Side-chain swaps in a nanobody against the ribonuclease P protein component

The target, from Gammaproteobacteria, had this sequence: MTNAVSALSLPKCARLLHSSEFNKVFQDTRLRVSKSAFLVLGNRNDLNRSRLGLIIGRKVASSAVKRNSIKRIIRESFRHISLESLDIIVLARPSSINFAKADLRGILDTLFIELKSKSRHL

The starting nanobody (VHH) was: QVKLEESGGGLVQAGGSLRLSCAASGRTSGIDMSGWFRQTPGKERELVAAIFIGEDVTHYADSVKGRFTISRDNAKSTVYLQMNSLKPEDTAVYYCAARGRSTFRYYWGPGTQVTVSS

Backbone model:
């Protein structure tokens, strides 16, 4: 069984960690998809891997537990899709707290599939 | 097209506050992001804060988190940057920016100088 939460965590090399990395995506965005609880921005990178950045503010969820729950769902969806050399940022809307976990996962899976499709036209 | 005009810059002592304003005019309905960038001589322009219009989402550079707050008055098509606990390192020209939803094209204001003295 490969379903341990720590085993589902993204390694640092698959994350956007610093403001400069987020800034690069913001300044040169080429992909935008949105649906219900989430907005996803992205662009091609020069790496052999994709990287994920998360923006979930206190306005979205005041509880750190709830913010971490939403982060975990996003990371799990990202791990299961095969994206090619993209730096992406997922921004959670305030409405995300009103969805059940399964619904959030379905939304993200749909968004990442659409993102993958659009990325082929870069 | 979109025209941006900043105001509220100036000289302030360290620890003080300033509020920058950016009034947008023209075809603003196609803008999905507004924000503030800053630039010091010899360095690249860096994002300070962004607000994603219609998404109710904001983002801040690590160096300003907890001190700066971006907000928007939808009725006035005006974006604000409240800058508290200012440090000499915040000294820069601050540029208002807006980005087209479908084009990803940035529109820039002329910039406003913020100088923080010790």
């Amino acid at each position: 069984m490969t379903n341990a939460v720590s085993a589902l965590s993204l390694p640092k090399c698959a994350r956007l960690l610093h403001s400069s990395e987020f800034n690069k995506v913001f300044q040169d965005t080429r992909l935008r998809v949105s649906k219900s609880a989430f907005l996803v921005l992205g662009n091609r990178n020069d790496l052999n891997r994709s990287r994920l950045g998360l923006i979930i503010g206190r306005k979205v969820a005041s509880s750190a537990v709830k913010r971490n729950s939403i982060k975990r769902i996003i990371r799990e969806s990202f791990r299961h899709i095969s994206l090619e050399s993209l730096d992406i940022i997922v921004l959670a809307r305030p409405s995300s707290i009103n969805f059940a976990k399964a619904d959030l996962r379905g939304i993200l899976d749909t968004l990442f599939i659409e993102l993958k499709s659009k990325s082929r036209h870069l | 097209q979109v025209k941006l005009e900043e105001s509220g810059g100036g000289l302030v002592q360290a620890g003080g506050s300033l509020r920058l304003s950016c009034a947008a005019s023209g075809r603003t309905s196609g803008i999905d992001m507004s924000g503030w960038f800053r630039q010091t001589p010899g360095k690249e322009r860096e994002l300070v804060a962004a607000i994603f219009i219609g998404e109710d989402v904001t983002h801040y550079a690590d160096s300003v988190k907890g001190r700066f707050t971006i907000s928007r008055d939808n009725a006035k098509s005006t974006v604000y940057l409240q800058m508290n606990s200012l440090k000499p390192e915040d000294t820069a020209v601050y540029y208002c920016a807006a980005r087209g939803r479908s084009t990803f094209r940035y529109y820039w204001g002329p910039g406003t100088q913020v100088t923080v003295s010790s």

The site combined a helical stretch of the target around Phe26, a segment from Thr29 to Arg32, and strands carrying Leu39, Leu41, Ile55 and Leu91, with Lys59 and Arg93 in nearby loops. Numbering runs sequentially along each chain rather than by an antibody scheme. None of these binders was made or tested, and all structures and binding effects are predictions. Each trial was compared with the best design up to that point, the working design.

The first trial, p.Val57Asp, replaced a CDR2 valine that packed on the target's Leu91 and Arg93. It was predicted to be very harmful, and no reliable binding pose emerged. Putting a carboxylate against a leucine probably cost more than the nearby arginine could repay.

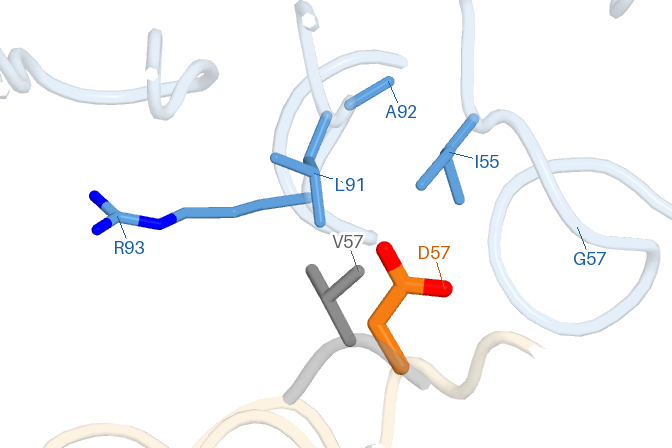
The swap p.Val57Asp near the target's Ile55, Leu91 and Arg93, with the old side chain gray, the new one orange and target residues blue. Throughout, dashed lines are the polar contacts of just the one model drawn; the text counts only contacts that most of the models share.

In CDR1, p.Asp32Glu lengthened an acid that formed a salt bridge with the target's Arg32. This was predicted to be helpful and entered the working design. Glu32 kept the bridge, while the binder's Met33 gained packing on the target's Phe26 and its Glu55 stopped pairing with Arg32. The extra methylene may have let the charges meet with less strain.

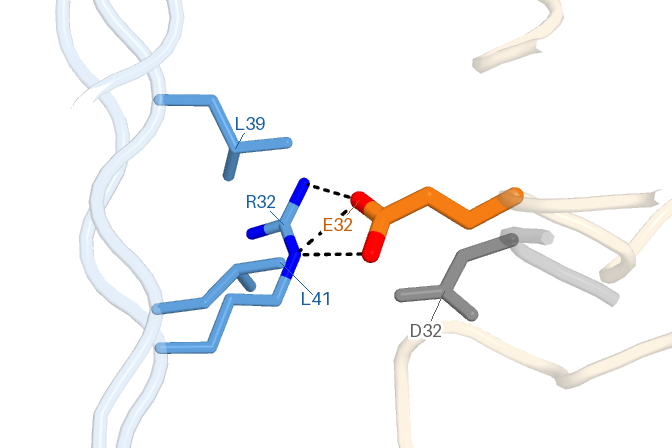
The swap p.Asp32Glu beside the target's Arg32, Leu39 and Leu41.

Next came p.Asp56Pro with p.Tyr106Lys. Asp56 in CDR2 only grazed the target's Lys59 and Pro94, whereas Tyr106 in CDR3 packed on Phe26 and Gln27 and hydrogen-bonded to the Phe26 backbone. The pair was predicted to be harmful. Pro56 packed on the target's Pro94, and Lys106 held Gln27 but left Phe26. Either the lost ring or a stiffer CDR2 could have been responsible.

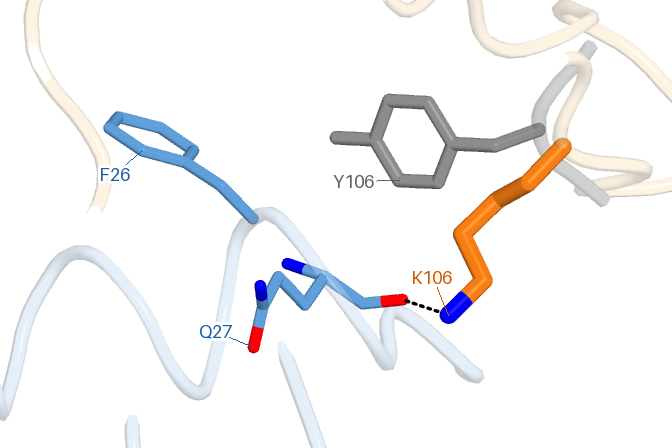
The swap p.Tyr106Lys beside the target's Phe26 and Gln27.

One trial combined p.Glu32Trp, p.Glu55Gln and p.Arg99Asn. The glutamates formed salt bridges with the target's Arg32 and Arg93, respectively, and Arg99 in CDR3 hydrogen-bonded to Thr29 and the Phe26 backbone. The prediction was strongly harmful, with no trustworthy pose. Removing two acids facing a basic surface was a plausible cause, though the swaps could not be separated.

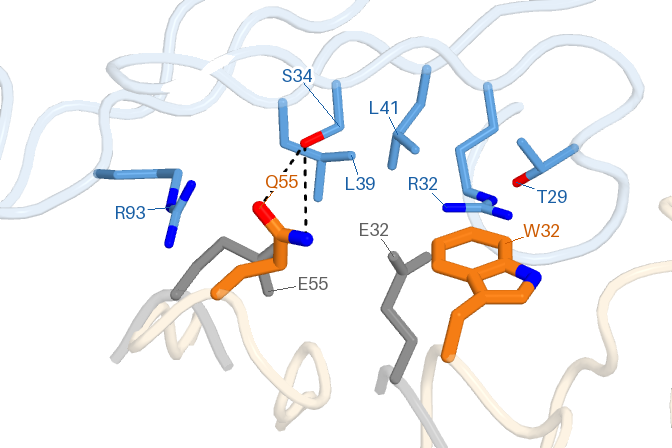
The swaps p.Glu55Gln and p.Glu32Trp near the target's Arg32, Leu39 and Arg93.

With p.Met33Tyr, a ring replaced the CDR1 methionine lying on the target's Phe26. It was predicted to be harmful. Tyr33 packed on Phe26 and Leu41 and hydrogen-bonded to Thr29, but the binder's Arg99 lost both its hydrogen bonds to the target. The two large side chains may have competed for the same space.

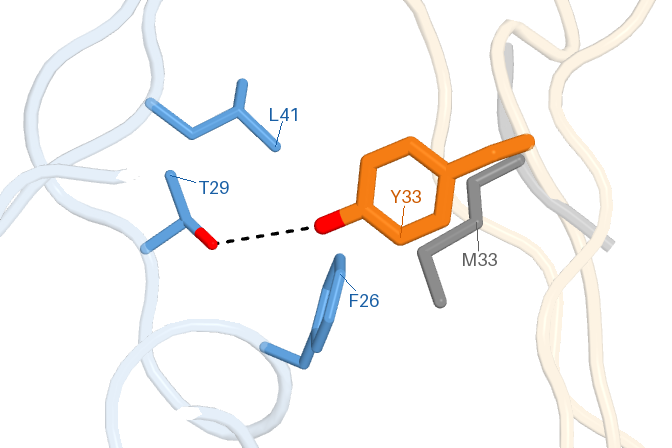
The swap p.Met33Tyr among the target's Phe26, Thr29 and Leu41.

The CDR2 swaps p.Phe52Met and p.His59Glu were made together. Phe52 packed on the target's Phe26, Leu41 and Leu91, and His59 on Phe22, Phe26 and Ile55. They were jointly predicted to be harmful. Met52 no longer reached Leu91, and Glu59 kept only Phe26, suggesting that the rings had covered this hydrophobic patch better.

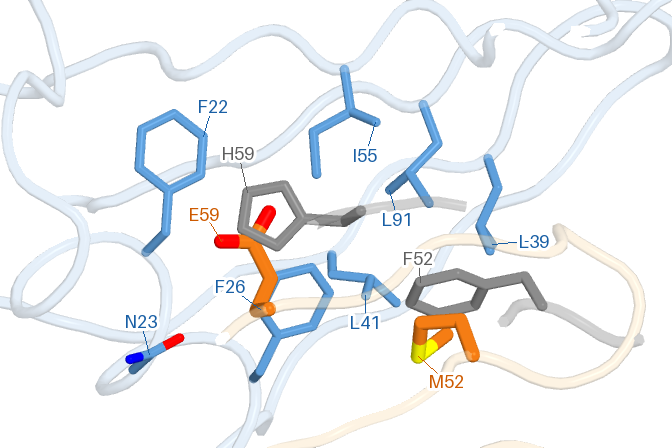
The swaps p.Phe52Met and p.His59Glu near the target's Phe22, Phe26, Ile55 and Leu91.

Another trial joined p.Phe52Trp, p.Glu55Leu and p.Phe104Ala. It altered the ring on that patch, the acid paired with the target's Arg93, and a CDR3 ring lying on Thr29, Arg30 and Arg32. The predicted effect was harmful. Trp52 kept the old contacts, Leu55 packed on Leu39 and Arg93 without a salt bridge, and Ala104 merely brushed Thr29. The lost bridge and CDR3 packing were likelier culprits than the tryptophan.

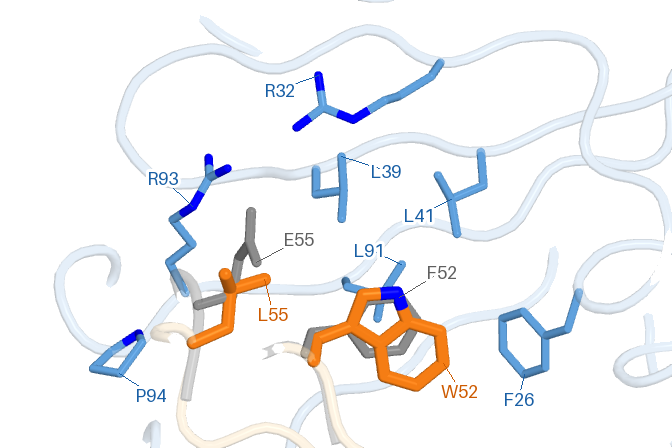
The swaps p.Phe52Trp and p.Glu55Leu near the target's Phe26, Leu39, Leu91 and Arg93.

On its own, p.Phe52Ile removed the ring touching the target's Phe26, Leu41 and Leu91. This was predicted to be harmful. Ile52 retained only Leu91, so hydrophobicity apparently needed enough reach to span the patch.

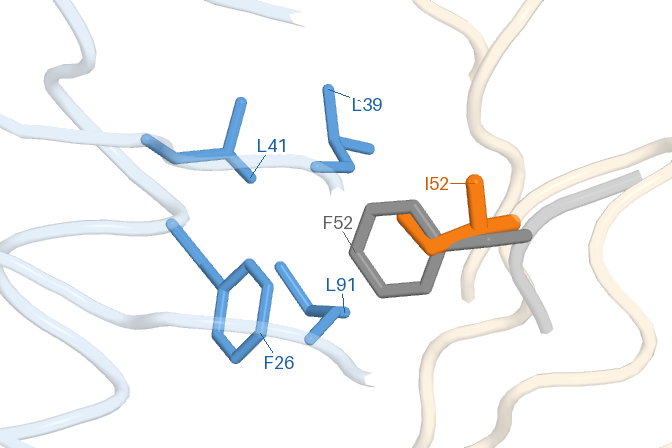
The swap p.Phe52Ile facing the target's Phe26, Leu39, Leu41 and Leu91.

The swap p.Phe104Leu changed the CDR3 residue resting on the target's Thr29, Arg30 and Arg32. Predicted to be helpful, it was carried forward. Leu104 kept those partners and added Leu31. A compact, branched side chain probably fitted this segment better than a flat ring.

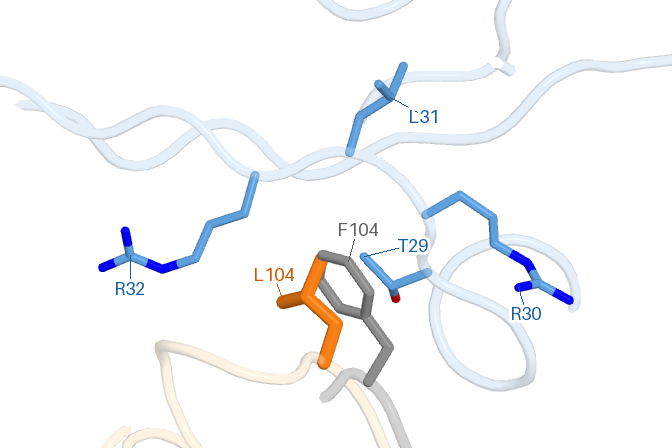
The swap p.Phe104Leu along the target's Thr29, Arg30, Leu31 and Arg32.

Then p.Glu32Trp was tried alone, replacing an acid that paired with the target's Arg32 and by now packed on Leu39. It was predicted to be very harmful. Trp32 packed on Arg32, Leu39 and Leu41, but that wider contact apparently could not make up for the salt bridge.

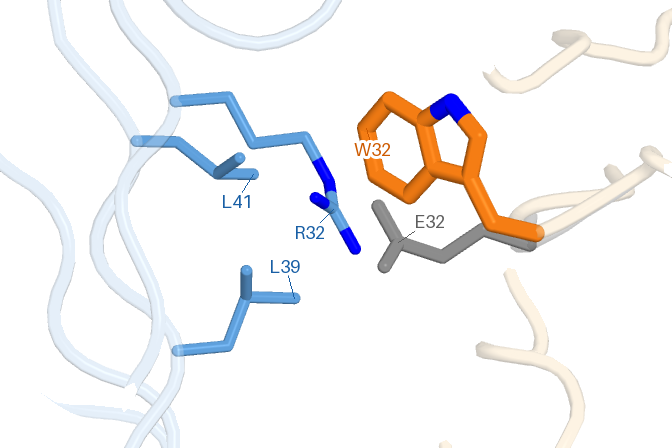
The swap p.Glu32Trp against the target's Arg32, Leu39 and Leu41.

The following trial comprised p.Asp56Trp, p.Arg99Gln and p.Tyr106Trp. Asp56 now formed a salt bridge with the target's Lys59, Arg99 hydrogen-bonded to Thr29, and Tyr106 lay on Phe26 and Gln27. Together they were predicted to be markedly harmful. Trp56 packed on Pro94 without the bridge, Gln99 hydrogen-bonded to Thr29 and Arg32, and Trp106 kept the tyrosine's contacts. The binder's Asp62 also lost its hydrogen bonds to the target's Ser19, so several losses may have added up.

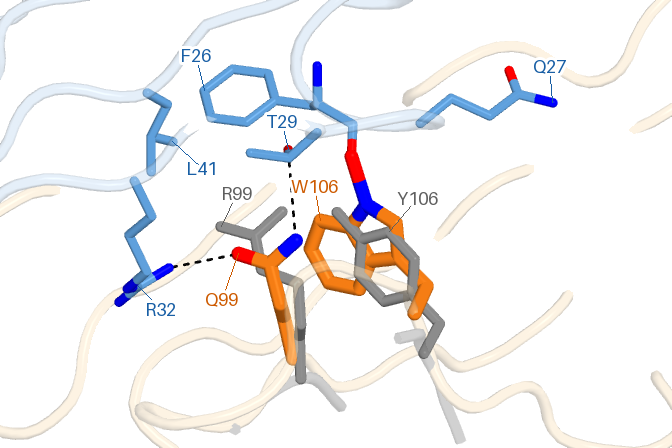
The swaps p.Tyr106Trp and p.Arg99Gln near the target's Phe26, Gln27, Thr29 and Arg32.

In CDR2, p.Thr58Phe enlarged a residue that scarcely met the target's Ile55. It was predicted to be harmless but no real gain, and was not kept. Phe58 packed on the target's Lys59, probably too peripheral a contact to matter.

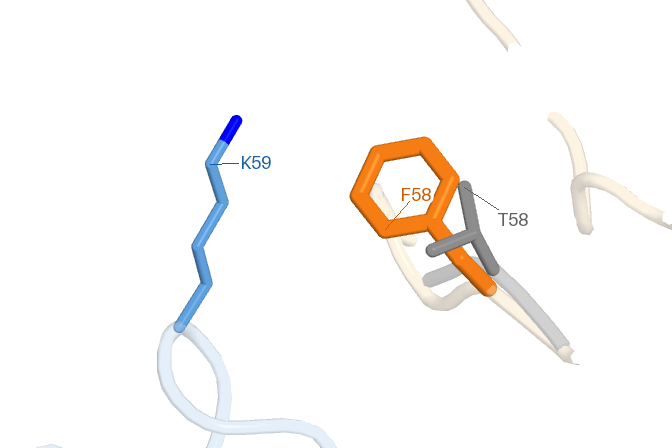
The swap p.Thr58Phe beside the target's Lys59.

The pair p.Glu32Leu and p.Asp56Tyr replaced the acids bridging to the target's Arg32 and Lys59. The predicted result was severely harmful, and no dependable pose was found. Losing both charge pairs was the likely reason, although their shares were unknown.

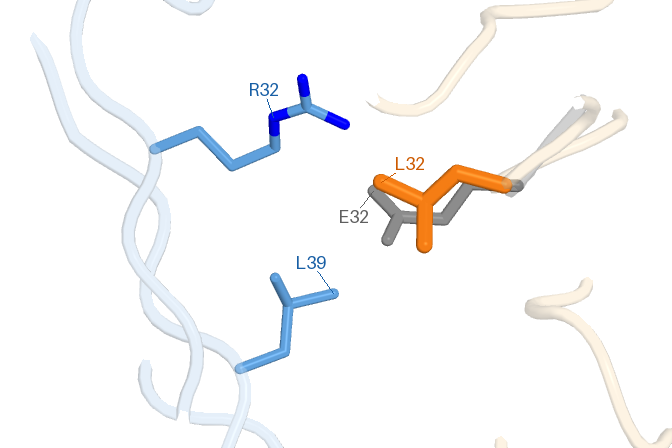
The swap p.Glu32Leu beside the target's Arg32 and Leu39.

In CDR3, p.Arg99Leu came with p.Arg101Lys. Arg99 packed on and hydrogen-bonded to the target's Thr29, while Arg101 lay against the like-charged Arg32. The combination was predicted to be helpful, and both swaps joined the working design. Leu99 only skimmed the target's Leu41, Lys101 stayed close to Arg32, and the binder's Phe52 gained packing on the target's Ile55. The contacts explained little, though shedding a positive charge near a basic surface may have helped.

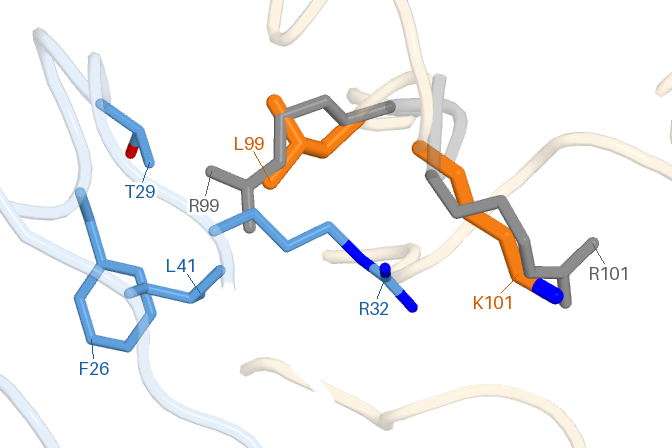
The swaps p.Arg99Leu and p.Arg101Lys near the target's Thr29, Arg32 and Leu41.

A further trial made p.Glu32Phe, p.Lys101Gln and p.Leu104Gln. All three old residues met the target's Arg32: Glu32 as a salt-bridge partner, Lys101 as a like-charged neighbor, and Leu104 as part of its packing from Thr29 onward. The set was predicted to be highly harmful. Phe32 packed on Leu39 and Leu41, and both glutamines made only faint contact. Any relief from repulsion was probably outweighed by the lost bridge and packing.

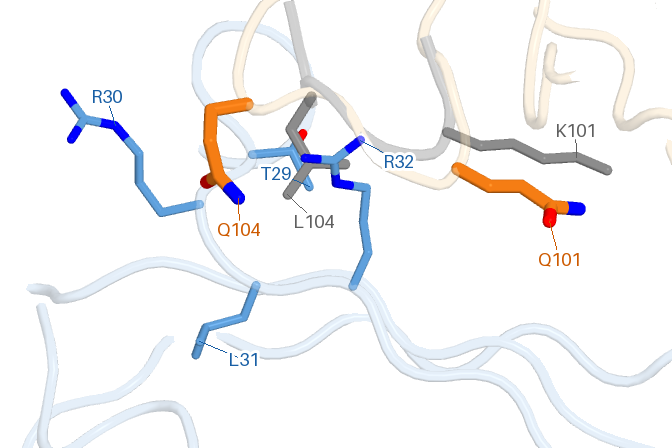
The swaps p.Leu104Gln and p.Lys101Gln along the target's Thr29 to Arg32.

The swap p.Leu104Phe restored the original residue where leucine covered the target's Thr29 through Arg32. It was predicted to be very harmful. Phe104 touched Arg30, Leu31 and Arg32 but missed Thr29. This supported a better fit for leucine, though the contacts did not explain so large an effect.

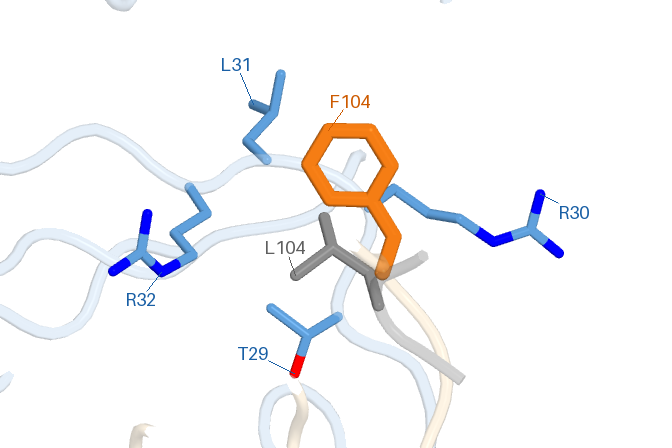
The swap p.Leu104Phe along the target's Thr29 to Arg32.

With p.Glu55Tyr, the trial replaced a CDR2 acid that paired with the target's Arg93 and packed on Pro94. The prediction was harmful. Tyr55 hydrogen-bonded to Ser34 and packed on Leu39 and Arg93, but the salt bridge was gone and the binder's Phe52 lost the target's Leu39 and Leu41. The ring may have displaced its neighbor besides removing a useful charge.

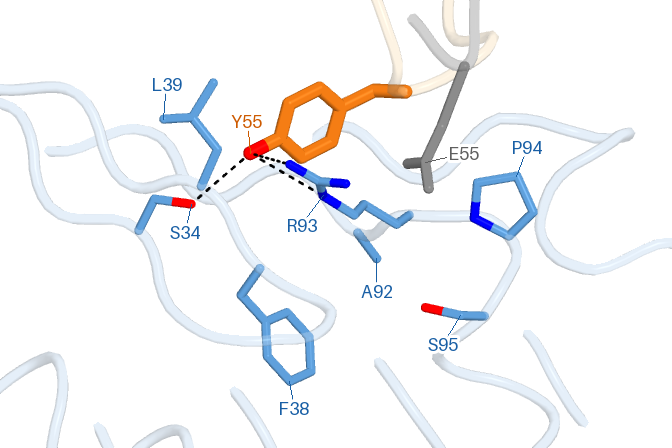
The swap p.Glu55Tyr near the target's Ser34, Leu39, Arg93 and Pro94.

Then p.Leu104Ser put a small polar residue in place of the leucine spanning the target's Thr29 to Arg32. It was predicted to be strongly harmful. Ser104 packed only on Arg30, presumably too short to cover the segment.

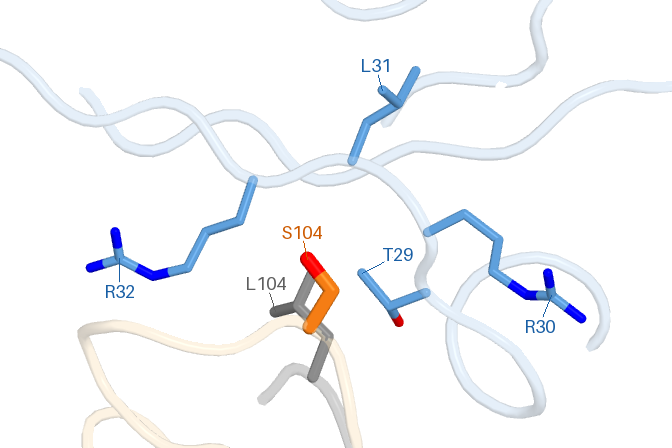
The swap p.Leu104Ser along the target's Thr29 to Arg32.

Another trial brought together p.Met33Tyr, p.Gly54Ala and p.Val57Ile. Met33 packed on the target's Phe26, Gly54 in CDR2 had no stable contact, and Val57 touched Leu91 and Pro94. The trio was predicted to be helpful and was kept. Tyr33 packed on Phe26 and Leu41 and hydrogen-bonded to the Phe26 backbone, Ala54 still made no lasting contact, and Ile57 packed on Leu91. With the binder's Arg99 gone, tyrosine may have had the room it lacked earlier, but no single swap could be credited.

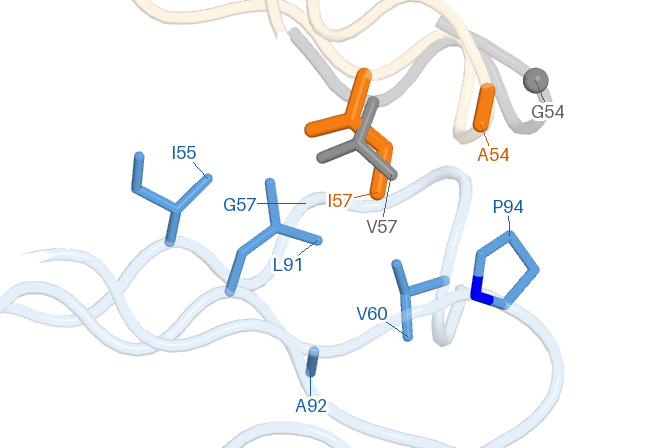
The swaps p.Val57Ile and p.Gly54Ala near the target's Ile55, Val60, Leu91 and Pro94.

That design was the best overall, with a confidently modelled interface and a large predicted gain over the start. It carried p.Asp32Glu, p.Met33Tyr, p.Gly54Ala, p.Val57Ile, p.Arg99Leu, p.Arg101Lys and p.Phe104Leu.

Its sequence was: QVKLEESGGGLVQAGGSLRLSCAASGRTSGIEYSGWFRQTPGKERELVAAIFIAEDITHYADSVKGRFTISRDNAKSTVYLQMNSLKPEDTAVYYCAALGKSTLRYYWGPGTQVTVSS

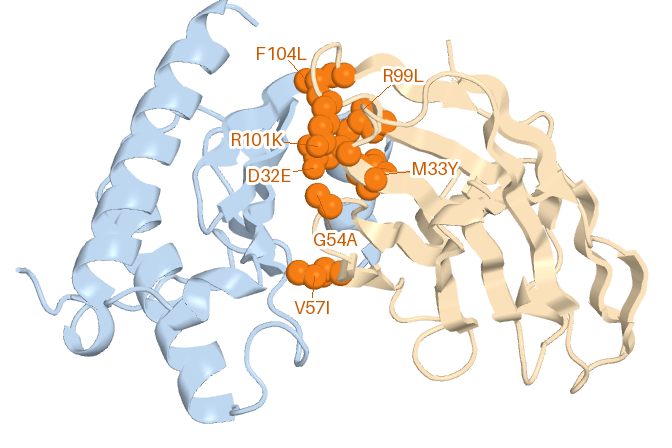
The final complex, with the target pale blue, the binder pale orange and side chains differing from the start as orange spheres.

Overall, the predictions favored a hydrophobic center edged with acids. The binder's Phe52 spanned the target's Phe26, Leu39, Leu41, Ile55 and Leu91, with binder residues Tyr33, His59 and Tyr106 also gathered around Phe26. Binder position 57 suited valine or isoleucine against the target's Leu91, and position 104 suited leucine along Thr29 to Arg32. At the edge, the binder's Glu32 paired with the target's Arg32, Glu55 with Arg93 and Asp56 with Lys59, although the last was never changed alone.

The predictions argued against trading those acids for rings, even when packing increased, and against aspartate at binder position 57, a shorter side chain at 52, or a small, polar or aromatic one at 104. Tyr33 was favored only in a design that also had Leu99 and other swaps, so it was best treated as part of that combination.